Designing a minibinder against the copper homeostasis protein CutF

Target, CutF from Flavobacteriales: MKKLFVLCAFTSILFTACEKKTESTPTTENKSSQKIDDSTSQSALDWDGTYEGVIPCADCEGIKTELTLNQDNTYTLTEEYIDKNLKVENQGNITWTDDGNSISLKTKDDEYKRYKVGENILFQLDLEGNEITGALAQNYQLKKK

Starting binder, 65 residues: SNEAYYYFKYRLEQMRIQLKILRRLIKAAKKGGKKKKEKKLKKQYKSLLSKYIYFRRIFYRLFFQ

Predicted complex (target, then binder):
């Protein structure tokens, strides 16, 4: 649980004991079996639509990203590497995390793109599903058109 | 700091994935007989690979000694 200390330290989740999070694991989840239908991004947000942003690029000006999420649980993703004349397209099915708040998108190269789903916004996650933090965290967001 | 470490690590992973993409696209261009496209992609791949190797070496020296 290495990530736990980071969450507890600076997130203001102090309203409830941070370790007692909704702890999906307690599986004895008391029949919130609705699985939090009204409290998850998947169940409560208008998450379908087209999102865009320019993601930092290690060897280029940026990656112009357009991601469309469809109600039928499919996606299309276009990534244009600015000044590289390289455009990469992917499509497939959306896989939601068990908590209904994040998505995982398998691409052609057996790699994954992961996003936390907010209101009219997607937050790109790292390969382990963690939020990208720090001074450049804002640069890893896709906003709904 | 921890934030610099994870940011740097994330960028290295992006490069690794982009190298995989370029390998696939080079293979497709070669199979389709698109010589100009293949040559251009190989140049991009070689350039990115050099940067990746350099940054990975620096990253490991800074954080793993």
């Amino acid at each position: 649980m290495k990530k736990l200390f980071v969450l507890c330290a600076f997130t203001s989740i102090l309203f409830t004991a941070c370790e007692k999070k909704t702890e999906s694991t307690p599986t004895t989840e008391n029949k919130s079996s609705q699985k939090i239908d009204d409290s998850t991004s998947q169940s409560a947000l208008d998450w379908d639509g087209t999102y865009e942003g320019v993601i930092p690029c290690a060897d280029c000006e940026g990656i112009k990203t357009e991601l469309t999420l469809n109600q039928d649980n499919t996606y299309t993703l276009t990534e244009e590497y600015i000044d590289k004349n390289l455009k990469v397209e992917n499509q497939g099915n959306i896989t939601w995390t068990d908590d209904g708040n994040s998505i995982s998108l398998k691409t052609k190269d057996d790699e994954y793109k992961r996003y936390k789903v907010g209101e009219n916004i997607l937050f790109q996650l790292d390969l382990e599903g963690n939020e990208i933090t720090g001074a450049l965290a804002q640069n890893y967001q896709l906003k709904k058109k | 700091s921890n934030e610099a470490y994870y940011y740097f690590k994330y960028r290295l992973e992006q490069m690794r994935i982009q190298l995989k993409i370029l390998r696939r696209l080079i293979k497709a261009a070669k199979k389709g007989g698109k010589k100009k496209k293949e040559k251009k992609l190989k140049k991009q791949y070689k350039s990115l690979l050099s940067k990746y190797i350099y940054f990975r070496r620096i990253f490991y020296r800074l954080f793993f000694q």

The site spans strands and loops of CutF. It includes the loop from P56 to D59, the stretch from Y81 to V88, an acidic run from D109 to E111, and loop residues from D126 to Y140. The binder meets this surface mainly with its first helix, while its second helix reaches target D59 and K84.

No binding measurements enter this document: every structure and every effect is predicted. Each mutant is made from the baseline, meaning the best design so far, and is compared with it.

1. Problem: In the binder's first helix, Y10 hydrogen-bonds to target Q124 and rests against D126, I132 and Y140, while binder Q18 touches target Y81. Is Y10F+Q18R likely to hurt the interaction? Solution: No, it is predicted to help, and the pair enters the baseline. F10 gives up the hydrogen bond but keeps the other contacts. R18 stays against target Y81 and adds a salt bridge to D59, which loses its packing with binder L48. The new charge pair is a plausible cause, although this mutant cannot separate the two substitutions.

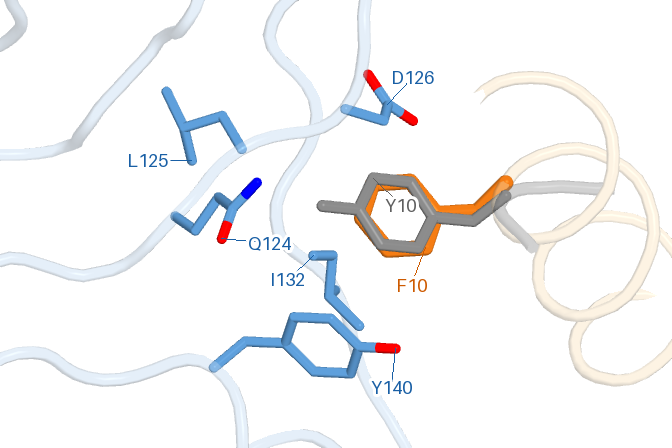
Y10F beside target Q124, L125, D126, I132 and Y140, with the old side chain gray, the new one orange and the target's residues blue. In every panel, a dashed line is a polar contact in that particular model; the text follows the consensus of the predictions, so the two can differ.

2. Problem: Q14, in the first helix, only grazes target I55, P56 and Q124. Does Q14E improve binding? Solution: Yes, the predicted gain is large, and E14 is carried forward. It hydrogen-bonds to the backbone of target A58 and packs against I63. Elsewhere, binder Y6 meets target I132, binder F10 meets target L125, and binder K9 forms a salt bridge with target D126, while binder R11 leaves target A58. A carboxylate accepts hydrogen bonds strongly from backbone amides, so it probably anchors the helix better than glutamine.

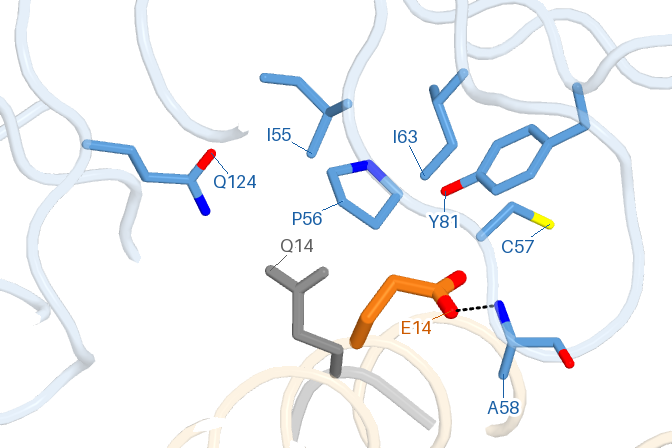
Q14E among target I55, P56, C57, A58, I63, Y81 and Q124.

3. Problem: E13, in the first helix, touches target L127 and hydrogen-bonds to its backbone, but also lies against the like-charged D126. Does the E13F mutant hold the target more tightly? Solution: Seemingly not; its predicted grip loosens greatly. No reliable bound arrangement emerges, so there are no new contacts to inspect. A bulky ring may be a poor replacement for a carboxylate beside this target loop.

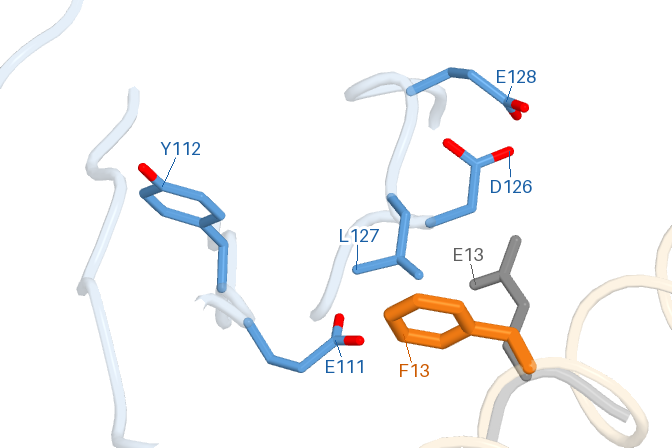
E13F laid onto the baseline pose, near target D126, L127 and E128.

4. Problem: I21, further along the first helix, rests on target strand residue V88. With I21L, does the binder become less sticky? Solution: Yes, it is predicted to be far less sticky, and its placement on CutF becomes uncertain. Leucine is the same size as isoleucine but branches farther from the backbone, which suggests that shape matters at this hydrophobic contact.

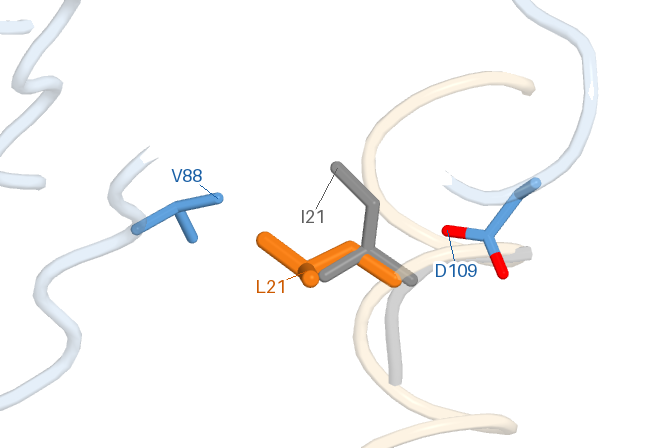
I21L laid onto the baseline pose, beside target V88 and D109.

5. Problem: Binder R18 pairs with target D59 and lies against Y81 and L86. Would R18V hurt how the binder sticks? Solution: Yes, it is predicted to hurt badly. V18 retains only target Y81, and the binder shifts. Its R11 and E14 gain packing around target A58, while its Y6 leaves target I132 and its E13 loses the backbone hydrogen bond. Valine presumably lacks both the reach and the charge to serve this spot.

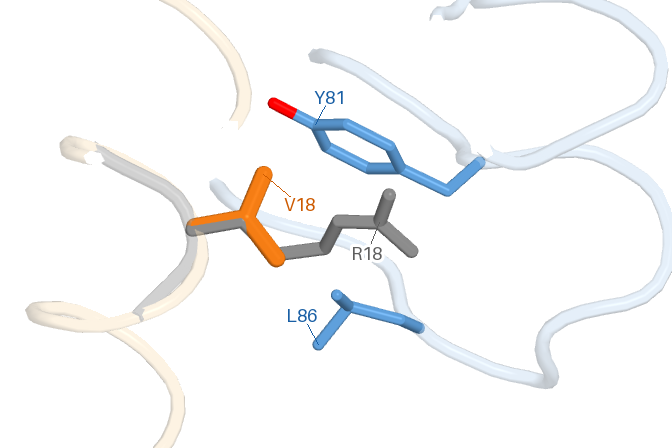
R18V by target Y81 and L86, with the old binder laid onto the new pose.

6. Problem: K51, in the second helix, leans on target A58 and D59. Is K51F an upgrade? Solution: No, it is a large predicted downgrade, with no dependable model of the complex. A flexible, positive side chain probably suits the surroundings of the acidic target D59 better than a rigid, nonpolar ring.

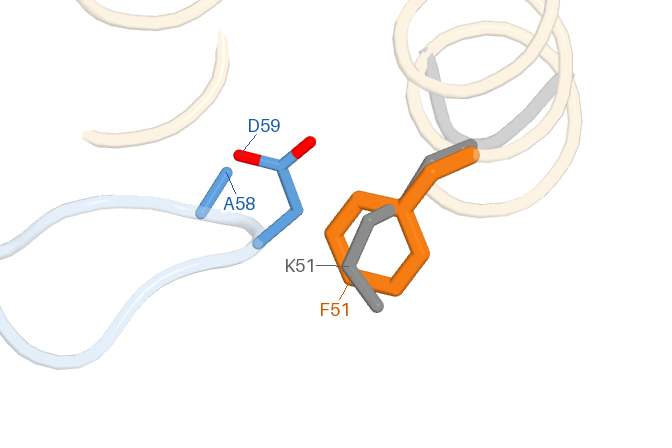
K51F laid onto the baseline pose, next to target A58 and D59.

7. Problem: L41, in the second helix, makes no lasting contact with CutF. Is L41R likely to hurt the interaction? Solution: No, the predicted interaction stays about the same, and the baseline keeps leucine. R41 does hydrogen-bond to the backbone of target N85. At the rim of an interface, such a bond may do little more than replace one to water.

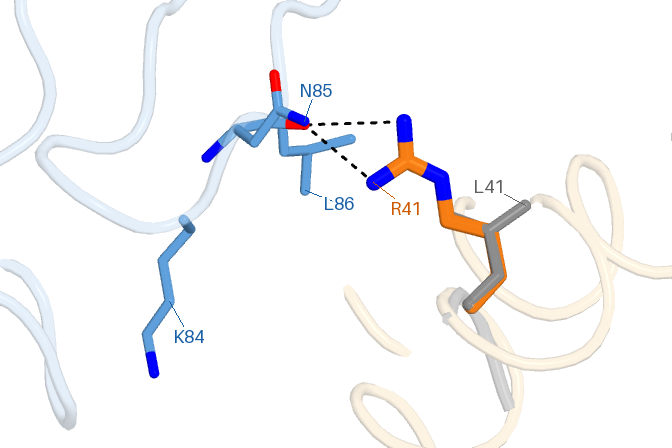
L41R by target K84, N85 and L86, with the old binder laid onto the new pose.

8. Problem: L41Y puts an aromatic ring at the same binder position, where leucine has no steady partner. Does it improve binding? Solution: No, it is computed to be roughly neutral and is not kept. Y41 just brushes target L86, and binder K40 gains a hydrogen bond to the backbone of target N85. With two quite different replacements changing so little, position 41 appears peripheral.

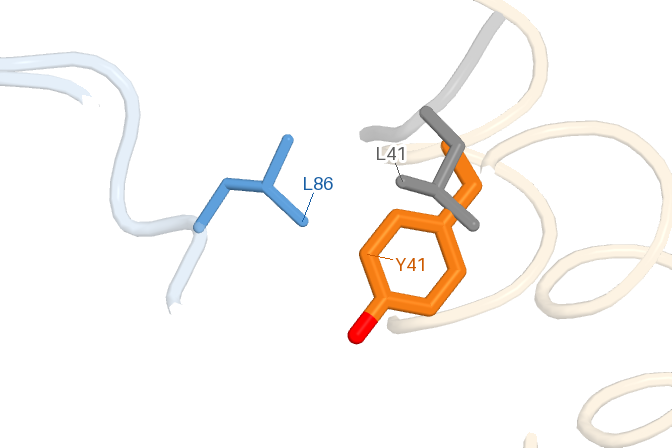
L41Y with target L86.

9. Problem: R11, in the first helix, makes only glancing contact with target P56 and Y140. Does the R11Y mutant hold on more tightly? Solution: Seemingly not; its modelled grip stays similar, so R11 remains. Y11 covers target P56, C57 and A58, and binder Y7 gains target I132 and Y140. However, binder E14 trades its hydrogen bond to target A58 for one to Y81, and binder K51 also leaves A58. The gains and losses may cancel.

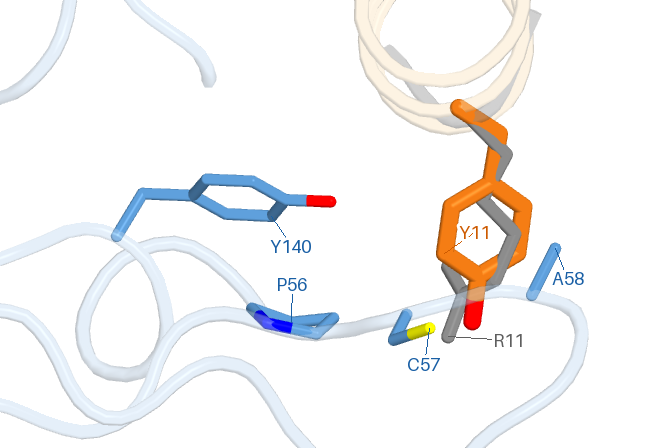
R11Y beside target P56, C57, A58 and Y140.

10. Problem: R18E reverses the charge of the binder residue that pairs with target D59 and touches Y81 and L86. Does the binder become less sticky? Solution: Yes, far less sticky by prediction, and it finds no convincing position on the target. The likely reason is that attraction to target D59 turns into repulsion.

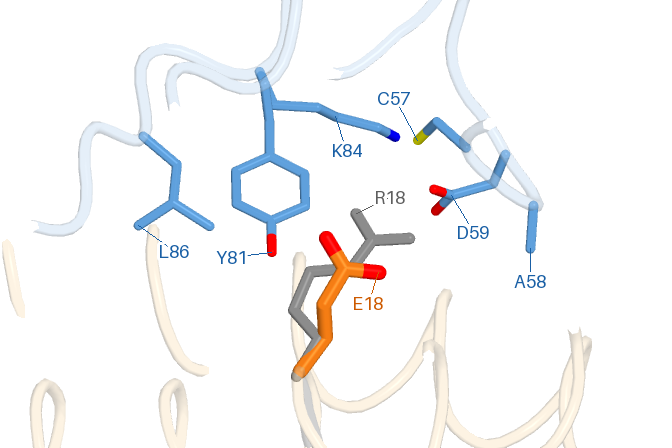
R18E laid onto the baseline pose, near target D59, Y81, K84 and L86.

11. Problem: I21A shortens the binder side chain that sits on target V88. Would it hurt how the binder sticks? Solution: Yes, it is predicted to hurt severely, leaving the bound geometry unresolved. Alanine probably cannot fill the space. Taken with I21L, this suggests that the contact needs both the bulk and the branching of isoleucine.

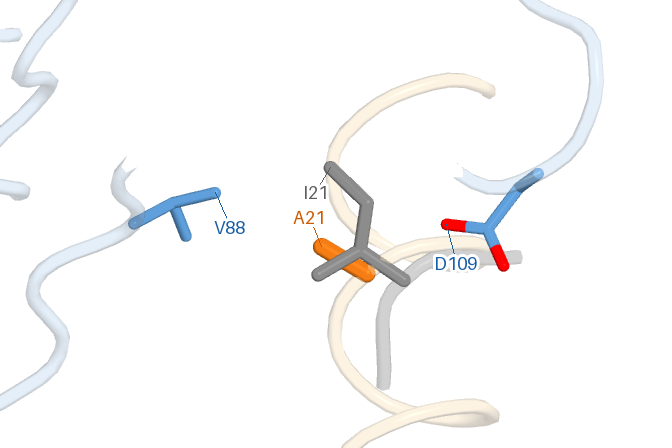
I21A laid onto the baseline pose, beside target V88 and D109.

12. Problem: In the second helix, L48 skims target D59, and binder K51 contacts target A58 and D59. Is L48G+K51R an upgrade? Solution: No, it is a steep computed downgrade, and no trustworthy complex results. Glycine may destabilize the helix, or arginine's broader tip may fit poorly despite preserving the charge. Neither substitution can be blamed individually.

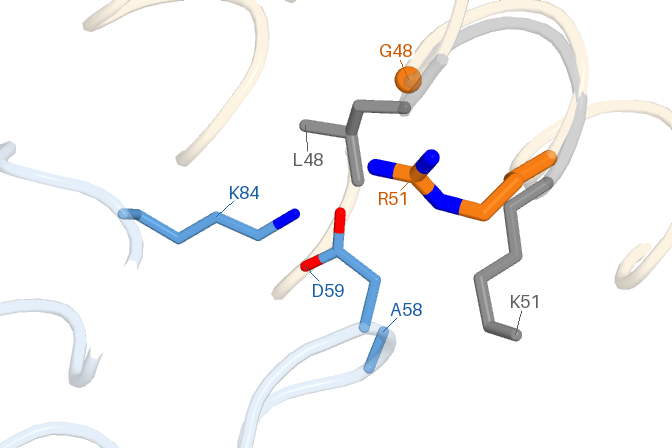
L48G+K51R laid onto the baseline pose, near target A58, D59 and K84.

13. Problem: R16, in the first helix, forms a salt bridge with target E111. Is R16I likely to hurt the interaction? Solution: Yes, the expected loss is large. I16 has no stable contact with CutF. Binder K20 also loses its hydrogen bond to the backbone of target D109, and binder F10 parts from target L125. The arginine probably helps hold the helix against this acidic patch, which a short hydrocarbon cannot do.

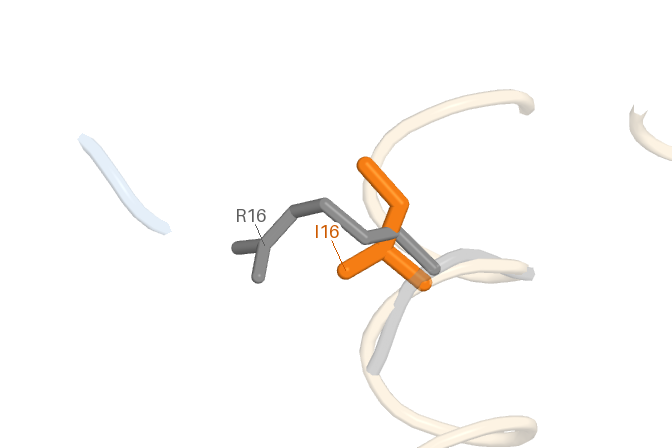
R16I with the old binder laid onto the new pose and no target residue close enough to draw.

14. Problem: Binder E13 touches target L127, bonds to its backbone and sits close to the negative D126. Does E13K improve binding? Solution: No, it makes predicted binding much worse, and the binder cannot be placed with confidence. Simple charge matching would favor lysine here. Since phenylalanine also fails, glutamate's particular fit to the loop may outweigh the nearby repulsion.

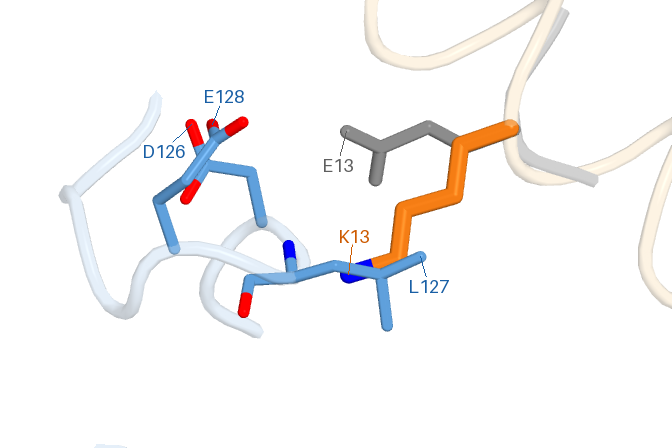
E13K laid onto the baseline pose, beside target D126, L127 and E128.

15. Problem: R18Y places a ring where the binder's arginine meets target D59, Y81 and L86. Does this mutant hold on more tightly? Solution: Seemingly not; its computed grip loosens sharply. Y18 keeps target Y81 and L86 and adds C57, but the salt bridge is gone, and neighboring binder residues rearrange their packing on target C57 to D59. Valine, glutamate and tyrosine all fall far short of arginine, pointing to the charge pair as the feature that packing cannot replace.

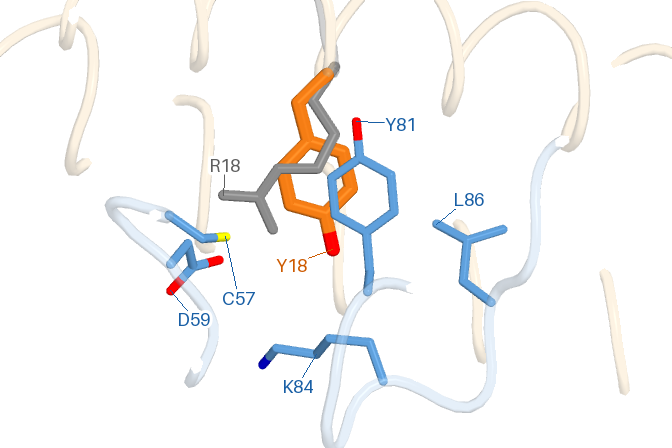
R18Y among target C57, D59, Y81, K84 and L86, with the old binder laid onto the new pose.

16. Problem: Binder F10 lies against target L125, D126, I132 and Y140. With F10L, does the binder become less sticky? Solution: No, it is predicted to become stickier, and L10 joins the baseline. Leucine keeps only target I132 and Y140. Binder R11 regains target A58, and binder K51 forms a salt bridge with target D59 while nearing the like-charged K84. Binder Y6 leaves target I132, and binder E13 loses both its closeness to target D126 and its hydrogen bond to L127, so that bond alone cannot explain the preference for glutamate. The smaller side chain may let the helices settle more favorably.

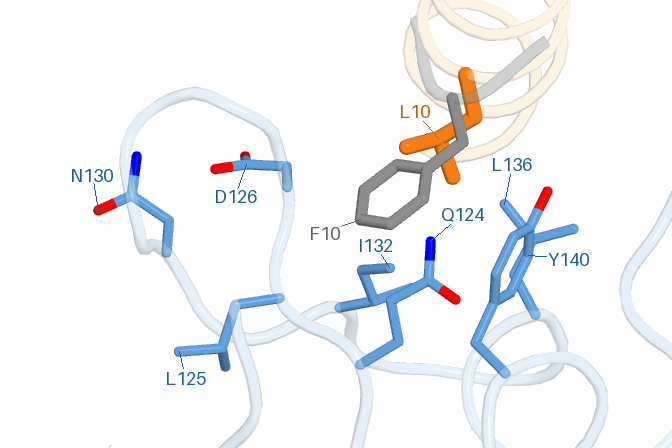
F10L near target L125, D126, I132, L136 and Y140.

17. Problem: I17, in the first helix, touches target E111 and L127, whereas K40, in the second, has no persistent contact. Would I17L+K40M hurt how the binder sticks? Solution: Yes, it is predicted to hurt greatly, with no credible bound structure, so the baseline stands. I17L is the likelier cause, given its place in the interface and the result for I21L, but an effect of K40M cannot be excluded.

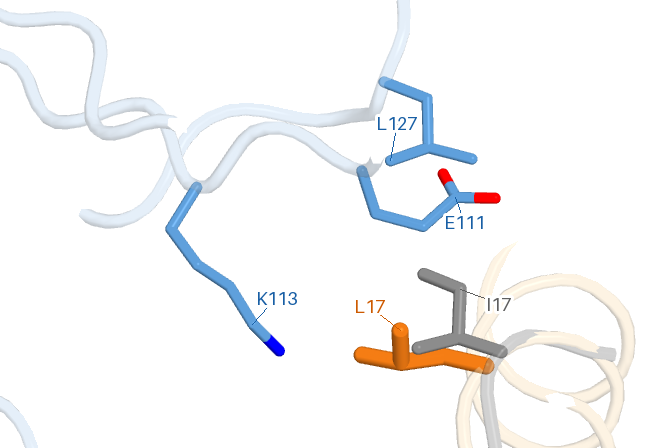
I17L laid onto the baseline pose, beside target E111, K113 and L127.

The best design overall carries Y10L+Q14E+Q18R. It is predicted to be far better than the starting binder, and its interface is modelled with confidence.

Final binder: SNEAYYYFKLRLEEMRIRLKILRRLIKAAKKGGKKKKEKKLKKQYKSLLSKYIYFRRIFYRLFFQ

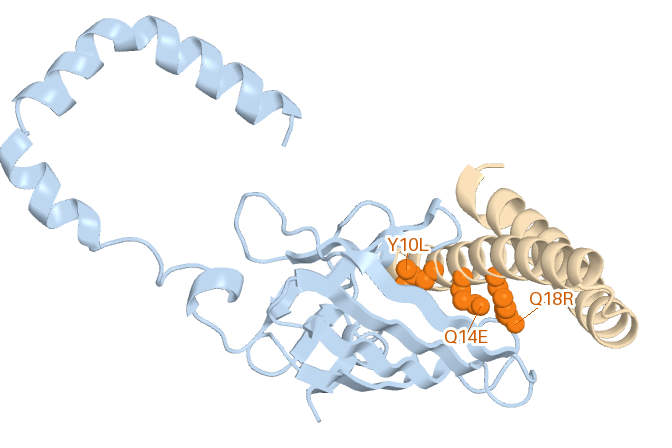
The whole final complex, with the target pale blue, the binder pale orange and the side chains of Y10L+Q14E+Q18R as orange spheres.

The predictions favor a binder whose first helix makes specific polar contacts with the target loop around A58 and D59. Glutamate at binder position 14, the clearest single gain, bonds to the backbone of target A58. Arginine at position 18 pairs with target D59 while lying against Y81 and L86, and lysine at position 51 supports it from the second helix. Facing the target's acidic D109 and E111, the predictions favor arginine at position 16. Binder K20 and R24 also form salt bridges there, although neither is varied.

Among the nonpolar contacts, fit appears to count for more than size. The models prefer leucine to phenylalanine at position 10, against target I132 and Y140, and isoleucine at position 21, against target V88. Isoleucine is probably worth keeping at 17 too. Glutamate is favored at 13, beside target L127, for reasons the contacts do not fully explain. Positions 11 and 41 tolerate the substitutions tried without benefiting from them. The predictions argue against removing or reversing the charges at 13, 16, 18 and 51, against shrinking or reshaping I21, and against combining glycine at 48 with arginine at 51.